The binder covered a surface made of two loop stretches and a short piece of helix, rich in small side chains and accessible backbone. The target was a Variovorax protein containing an alkaline proteinase inhibitor/outer membrane lipoprotein Omp19 domain.

Target sequence: MTRSLWRAAACAGALATAMATGPAAAQAGEGLEGDWKARLTIKSGRQFDADLQLQATGGTWRTILQSTGDACIGIPTPMQWRRLDSGDYELHFQGSKALTGCRDNVITFQRIDATTLKGRSDAGVEIVLTRR

Starting minibinder, 83 residues: MEALLRLLIELYLATGREFVTRADRISLEEAGRYKFMFMGYKQGILALVRENPDSPAARRYRRVSFETQREMVRASREVVARN

This is the structural model for those sequences.
């Protein structure tokens, strides 16, 4: 991961905080299985909510929107996830499997604490995942 | 089950065609309603196809679904670009 100046400052504080938590709590928080809420913030500041349901071998993503013109947004979307060597998580939103013609998105998420992940898309959309 | 699958495919295709036909003159909100109908029919179709993947209606769905979906996606972006 290459945005080191900001992460270096956060890592120093996070390292001290991580030493305060027990090894069992850190290990219990490594998997992503379960139900999550998502809050998306686009560049204009407008926000959207989404549901994310994860299993050991994938999951389903769905933005909660009553109306949007783009057929690829707000539909139930298959997804997969894996843990990276960095300790971050790669989430692969498989839009092409939801509708032919939609594209996939791959977003890296950083764990903030046992119940919270943060990520940012290439388009600048910030996404916060919180366990339900 | 075959008759229900045929009906769902007909509704799915009709929804897609109507949306594509009207894409130049509908609102984002109306486009969203077409999208949710289209996806609802697709989900029903896939549940039935899973139960009988080689039935004549299931084969027909696989024959027609990719083009219909590509047209739906293309038309939806036309609505977004206009609004």
């Amino acid at each position: 991961m290459t945005r080191s100046l900001w992460r270096a400052a956060a890592c120093a504080g996070a390292l001290a905080t991580a030493m305060a938590t027990g090894p069992a709590a850190a290990q219990a928080g490594e998997g992503l299985e379960g139900d999550w809420k998502a809050r998306l913030t686009i560049k204009s500041g407008r926000q959207f909510d989404a549901d994310l349901q994860l299993q050991a071998t994938g999951g389903t993503w769905r933005t909660i929107l009553q109306s949007t013109g783009d057929a690829c947004i707000g539909i139930p979307t298959p997804m997969q996830w894996r843990r990276l060597d960095s300790g971050d998580y790669e989430l692969h939103f498989q839009g092409s499997k939801a509708l032919t013609g939609c594209r996939d998105n791959v977003i890296t998420f950083q764990r903030i604490d046992a119940t919270t992940l943060k990520g940012r898309s290439d388009a600048g959309v910030e996404i916060v995942l919180t366990r339900r | 089950m075959e008759a229900l699958l045929r009906l769902l495919i007909e509704l799915y295709l009709a929804t897609g065609r109507e949306f594509v036909t009207r894409a130049d003159r509908i609102s984002l909100e109306e486009a969203g309603r077409y999208k949710f109908m289209f996806m609802g029919y697709k989900q029903g179709i896939l549940a039935l196809v899973r139960e009988n993947p080689d039935s004549p209606a299931a084969r027909r769905y696989r024959r027609v679904s990719f083009e219909t979906q590509r047209e739906m996606v293309r038309a939806s972006r036309e609505v977004v670009a206009r609004n």

On the target, one stretch ran from S67 to I75 and the other from K97 to C102. The binder met them with its second and third helices. All structures and binding outcomes here were computed, and none was tested by experiment.

## Variant 1: E29->N and R70->N

In the model, E29->N with R70->N rendered the binder less sticky toward the target. Binder R70, on helix 3, had rested against target T100, while E29, on helix 2, had no steady partner. The variant could not be placed reliably, so its contacts offered no explanation. The starting design remained the current lead.

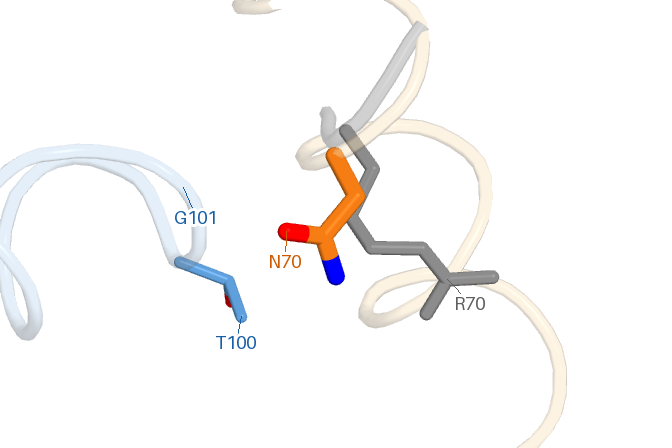
R70->N beside target T100 and G101, with the old side chain gray, the new one orange and target residues blue. In every panel, a dashed line is a polar contact in that particular model; the text goes by what most predictions agree on, which may be fewer bonds.

## Variant 2: Q69->D and V80->I

Predicted binding after Q69->D and V80->I, both on helix 3, was weaker. The shorter aspartate kept the hydrogen bond to the backbone of target T100 but lost the one to its side chain. Binder K42 also traded its bond to target A98 for contact with L99. Isoleucine covered target G69 and D70 as valine had. Neither substitution could be blamed alone, and both were dropped.

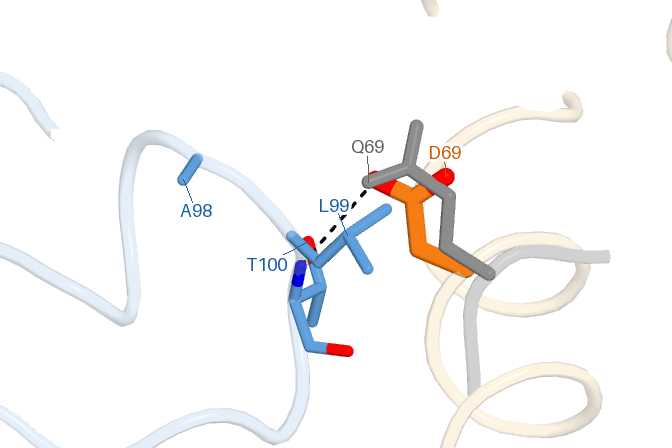
Q69->D with target A98, L99 and T100.

## Variant 3: K35->I and F38->L

The variant carrying K35->I and F38->L was predicted to engage the target far less strongly than the current lead did. On helix 2, K35 had hydrogen-bonded to the backbone of target D70 and I73, and F38 had lain against target L99. Isoleucine cannot donate those bonds, a plausible cause, though the variant had no trustworthy pose.

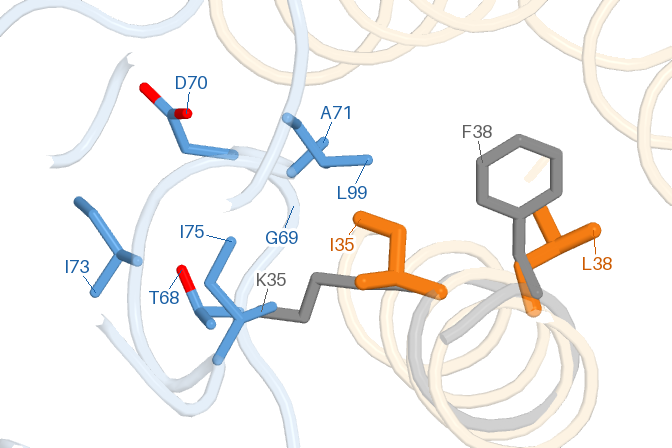
K35->I and F38->L laid onto the earlier pose, near target D70, I73, I75 and L99.

## Variant 4: F66->K

With F66->K, modelled binding improved, and this became the current lead. Both side chains leaned from helix 3 onto target T100, while target L99 lost contact with binder F38 and gained it with K42. These shifts did not clearly explain the gain; a polar residue may simply have suited the position better than an aromatic ring.

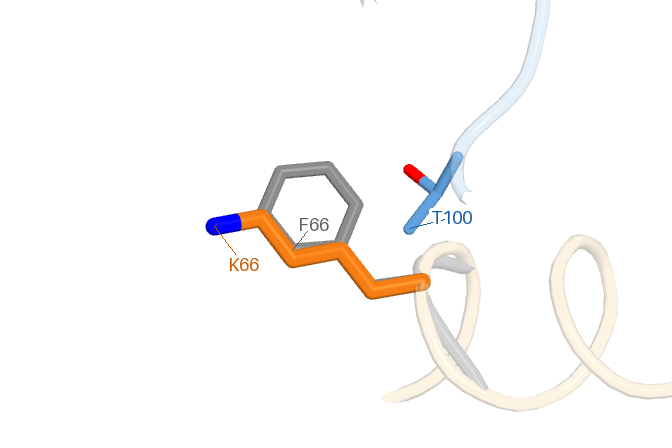
F66->K at target T100, with the old binder laid onto the new pose.

## Variant 5: K42->R and R82->K

Modelled against the target, K42->R with R82->K gave essentially no change in affinity and was not kept. Arginine reproduced lysine's hydrogen bond to the backbone of target A98 and its contact with L99. Binder position 82 had no steady partner either way.

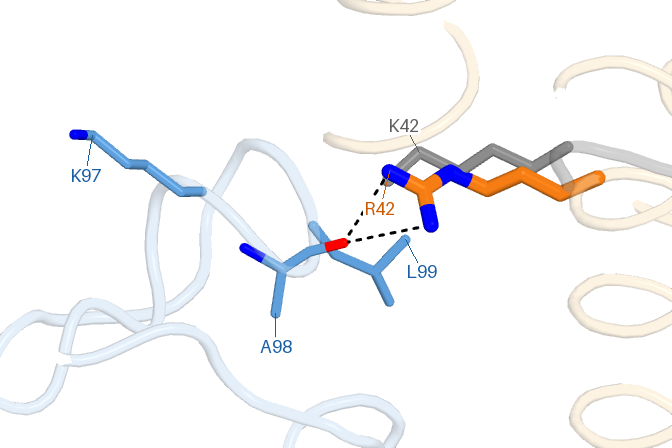
K42->R with target K97, A98 and L99.

## Variant 6: L28->T and G32->D

L28->T with G32->D amounted to a predicted improvement, and both entered the current lead. These helix 2 positions had only grazed the target. Now T28 lay along target S67 to G69 and bonded to the S67 backbone, while D32 met S67 and bonded to the G69 backbone. Short polar groups probably suited this open loop. Binder F38 also regained target L99, which binder K42 left as it bonded to the target K97 backbone.

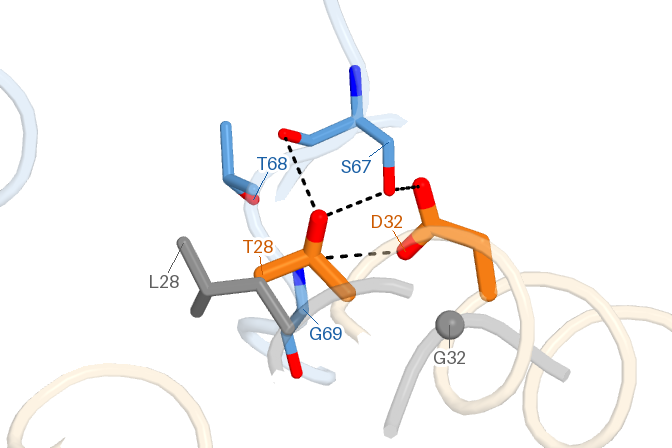
L28->T and G32->D with target S67, T68 and G69.

## Variant 7: V80->S

V80->S left the binder about as sticky in the prediction, so valine stayed. Serine added a hydrogen bond to the backbone of target T68, but binder T28, K35 and K42 each lost a bond, and binder R77 neared the like-charged target R103. The gains and losses may have cancelled.

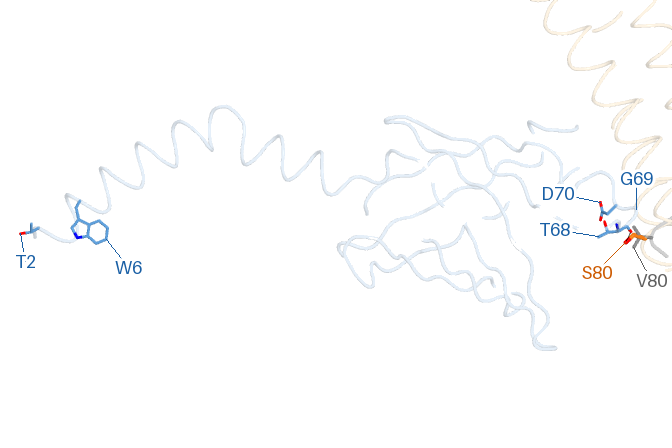
V80->S with target residues including T68, G69 and D70.

## Variant 8: K35->H and V73->N

Computed binding after K35->H and V73->N was far weaker, and no dependable pose emerged. Binder V73, on helix 3, had nestled against target C72, L99 and G101, a largely nonpolar spot likely to disfavor an amide. Histidine lacks the reach and steady charge of lysine. Either substitution could have caused the loss.

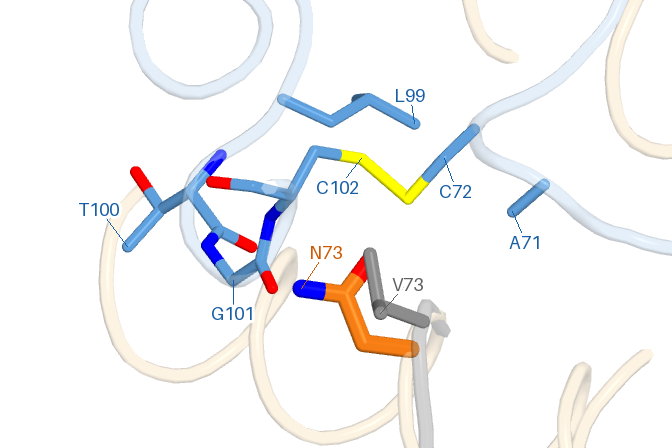
V73->N laid onto the earlier pose, near target C72, L99 and G101.

## Variant 9: Q69->E and M72->F

The variant with Q69->E and M72->F engaged the target more strongly in the model than the current lead did, and replaced it. Glutamate, as long as glutamine, preserved the bonds to the backbone and side chain of target T100. A turn along helix 3, phenylalanine settled against target A71, which methionine had only brushed. Binder K42 lost its bond to target K97. The contributions of new charge and added packing were not separated.

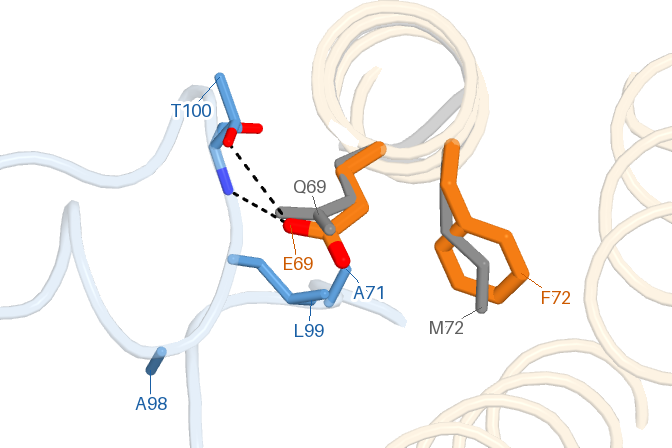
Q69->E and M72->F with target A71, L99 and T100.

## Variant 10: K66->R

With K66->R, predicted binding held steady, and lysine was retained. Arginine touched target T100 just as lysine had, suggesting that either long, positively charged side chain served here.

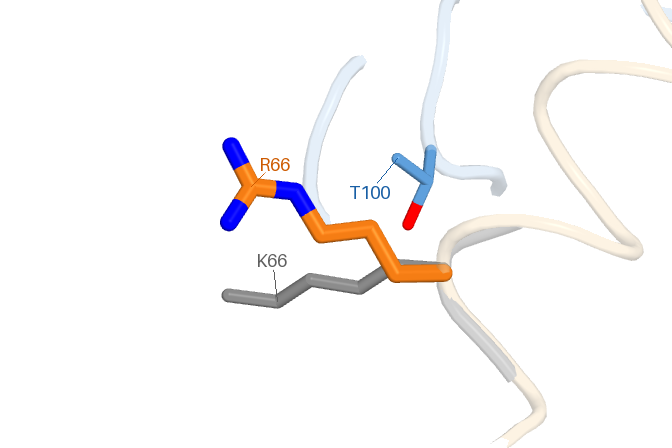
K66->R at target T100, with the old binder laid onto the new pose.

## Variant 11: F72->Y and S76->R

Evaluated against the target, F72->Y with S76->R showed a large loss in predicted affinity. Tyrosine added contact with target L99, and arginine reached target C72 and formed a salt bridge with D70. However, serine's hydrogen bond to the target A71 backbone disappeared. Arginine may have been too bulky so close to the loop, although tyrosine's share was unknown.

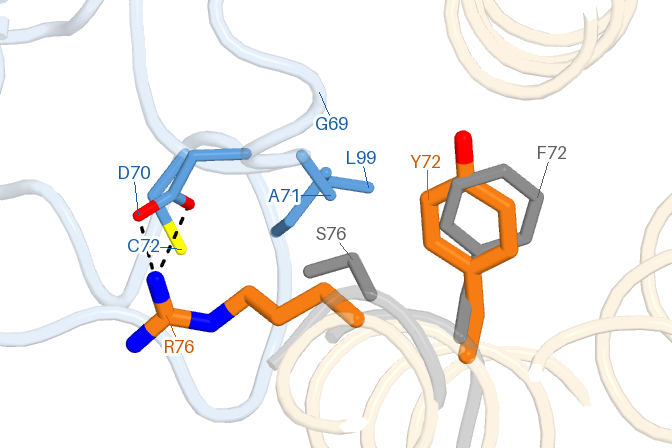
F72->Y and S76->R near target D70, A71, C72 and L99, with the old binder laid onto the new pose.

## Variant 12: A31->L

A31->L was a predicted setback. Leucine, on helix 2, only skimmed target T68 to D70, while binder T28 lost contact with target G69 and binder D32 lost its S67 packing and G69 bond. The larger side chain apparently disturbed its neighbors, and a new salt bridge from binder R77 to target D70 did not compensate.

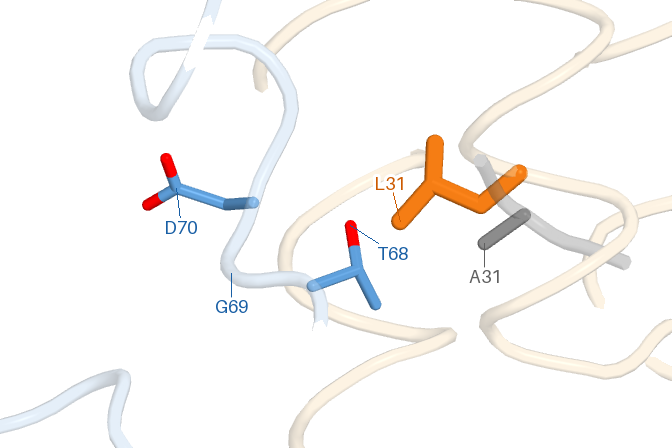
A31->L with target T68, G69 and D70.

## Variant 13: R70->T and R77->Y

R70->T with R77->Y made the modelled binder neither noticeably more nor less sticky, and neither was kept. Threonine gave up the main-chain bond and most contact with target T100, while tyrosine, further along helix 3, gained contact with target D70. Either the effects offset each other or both were small.

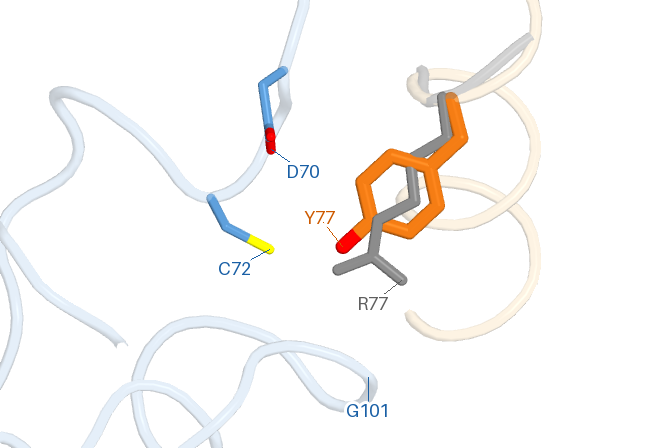
R77->Y near target D70, C72 and G101, with the old binder laid onto the new pose.

## Variant 14: A31->L and K35->M

Binding after A31->L and K35->M was predicted to be far weaker. Methionine kept lysine's packing against target A71 and I75 but not its bonds to the D70 and I73 backbone. Binder D32 again lost its bond to target G69. The drop exceeded that for A31->L alone, pointing to a role for lysine's charged tip.

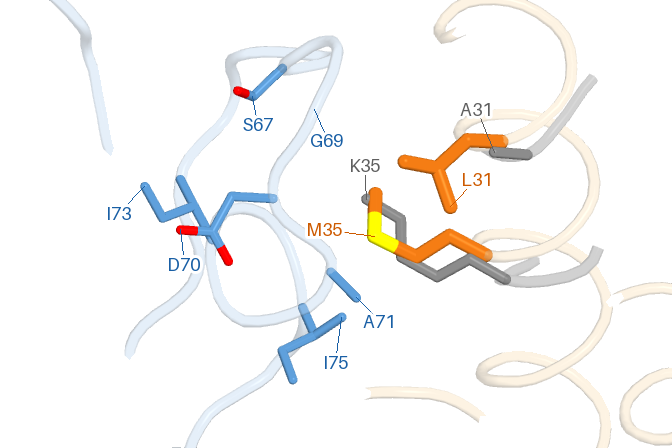
A31->L and K35->M with target G69, D70, A71, I73 and I75.

## Variant 15: T28->L and E69->D

The variant with T28->L and E69->D was computed to engage the target about as strongly as the current lead, which stayed. Leucine lay along target S67 to G69. As in variant 2, aspartate missed the bond to the target T100 side chain and binder K42 lost its bond to target A98, so those losses were not always costly overall.

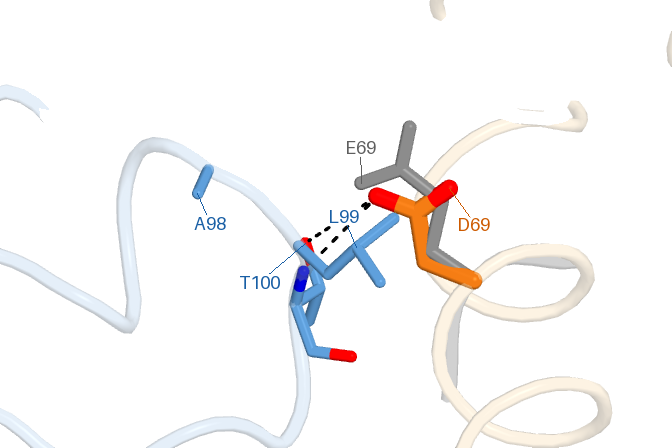
E69->D with target A98, L99 and T100.

## Variant 16: E29->A

With E29->A, modelled binding held level, and the current lead was unchanged. Both side chains only grazed target S67, so there was probably little to lose.

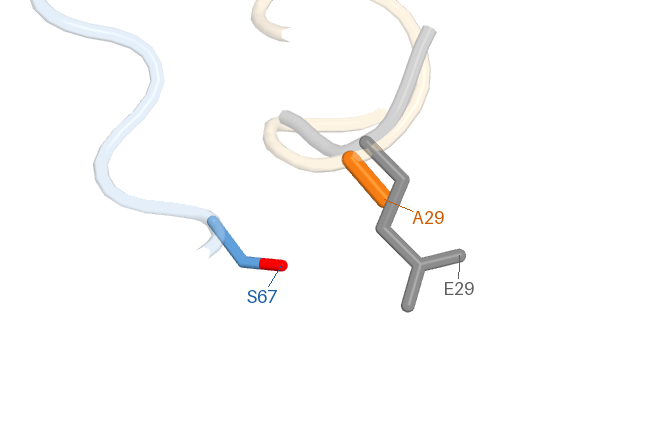
E29->A beside target S67.

## Variant 17: F38->L and R70->Y

F38->L with R70->Y showed no real change in computed affinity and was not adopted. Packing against target L99 and T100 thinned, but binder position 70 kept its main-chain hydrogen bond to T100. Tolerance of leucine here suggested that K35->I had been the main problem in variant 3.

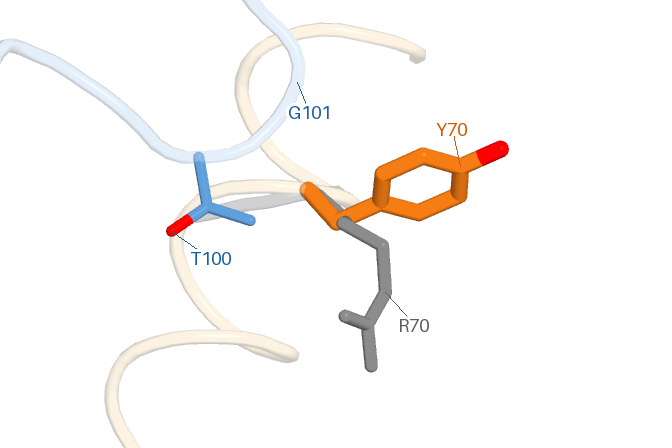
R70->Y near target T100 and G101, with the old binder laid onto the new pose.

## Variant 18: F72->V

F72->V came out as a neutral change in the prediction, and phenylalanine stayed. Valine scarcely reached target A71, so the ring's packing seemed dispensable. This hinted, without proof, that Q69->E had mattered in variant 9.

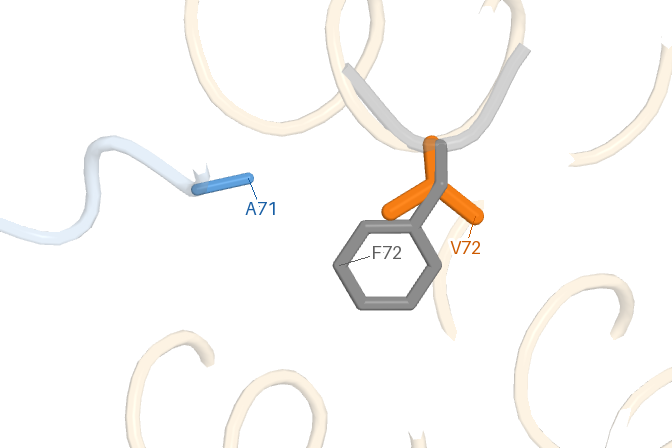
F72->V beside target A71.

## Variant 19: K35->A and S76->A

K35->A with S76->A rendered the binder less sticky in the model and was dropped. The alanines removed hydrogen bonds to the backbone of target D70, I73 and A71, which probably outweighed a new bond between binder E29 and target S67. The loss was milder than in other variants at these positions, perhaps because alanine added no bulk.

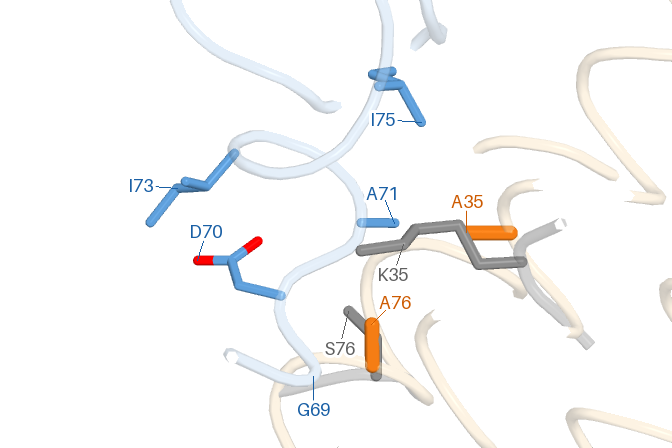
K35->A and S76->A with target D70, A71, I73 and I75.

## The final design

The best design was variant 9, carrying L28->T, G32->D, F66->K, Q69->E and M72->F. It was predicted to bind far better than the start, with a confidently modelled interface.

Final sequence: MEALLRLLIELYLATGREFVTRADRISTEEADRYKFMFMGYKQGILALVRENPDSPAARRYRRVSKETEREFVRASREVVARN

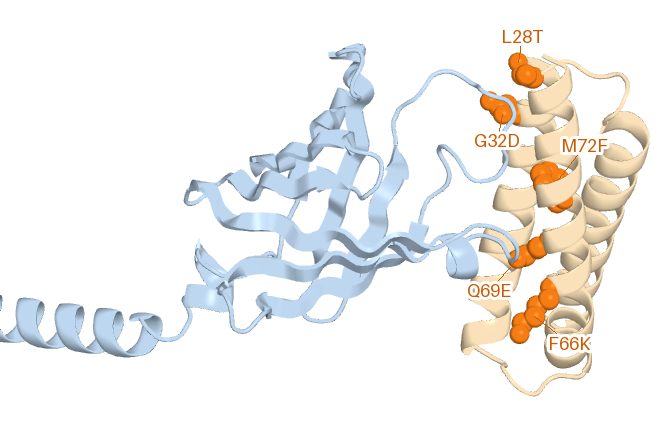
The final complex, with the target pale blue, the binder pale orange and side chains that differ from the start as orange spheres.

The predictions favored a binder that hydrogen-bonds to the target's loop backbone. Binder K35 had the strongest support: every variant replacing it fared worse, though each carried a second substitution. The favored arrangement also had a small polar S76 at target A71, D32 at target G69, and E69 at target T100. Nonpolar M39 and V73 of the binder covered target L99, although M39 was never varied and V73 never alone.

Lysine or arginine served at binder positions 42 and 66, and positions 28, 29, 38, 70, 72, 77 and 80 each tolerated some change. The predictions argued against phenylalanine at 66 and bulk at 31 and, from paired substitutions only, against a large residue at 76, a polar one at 73 or the loss of lysine at 35.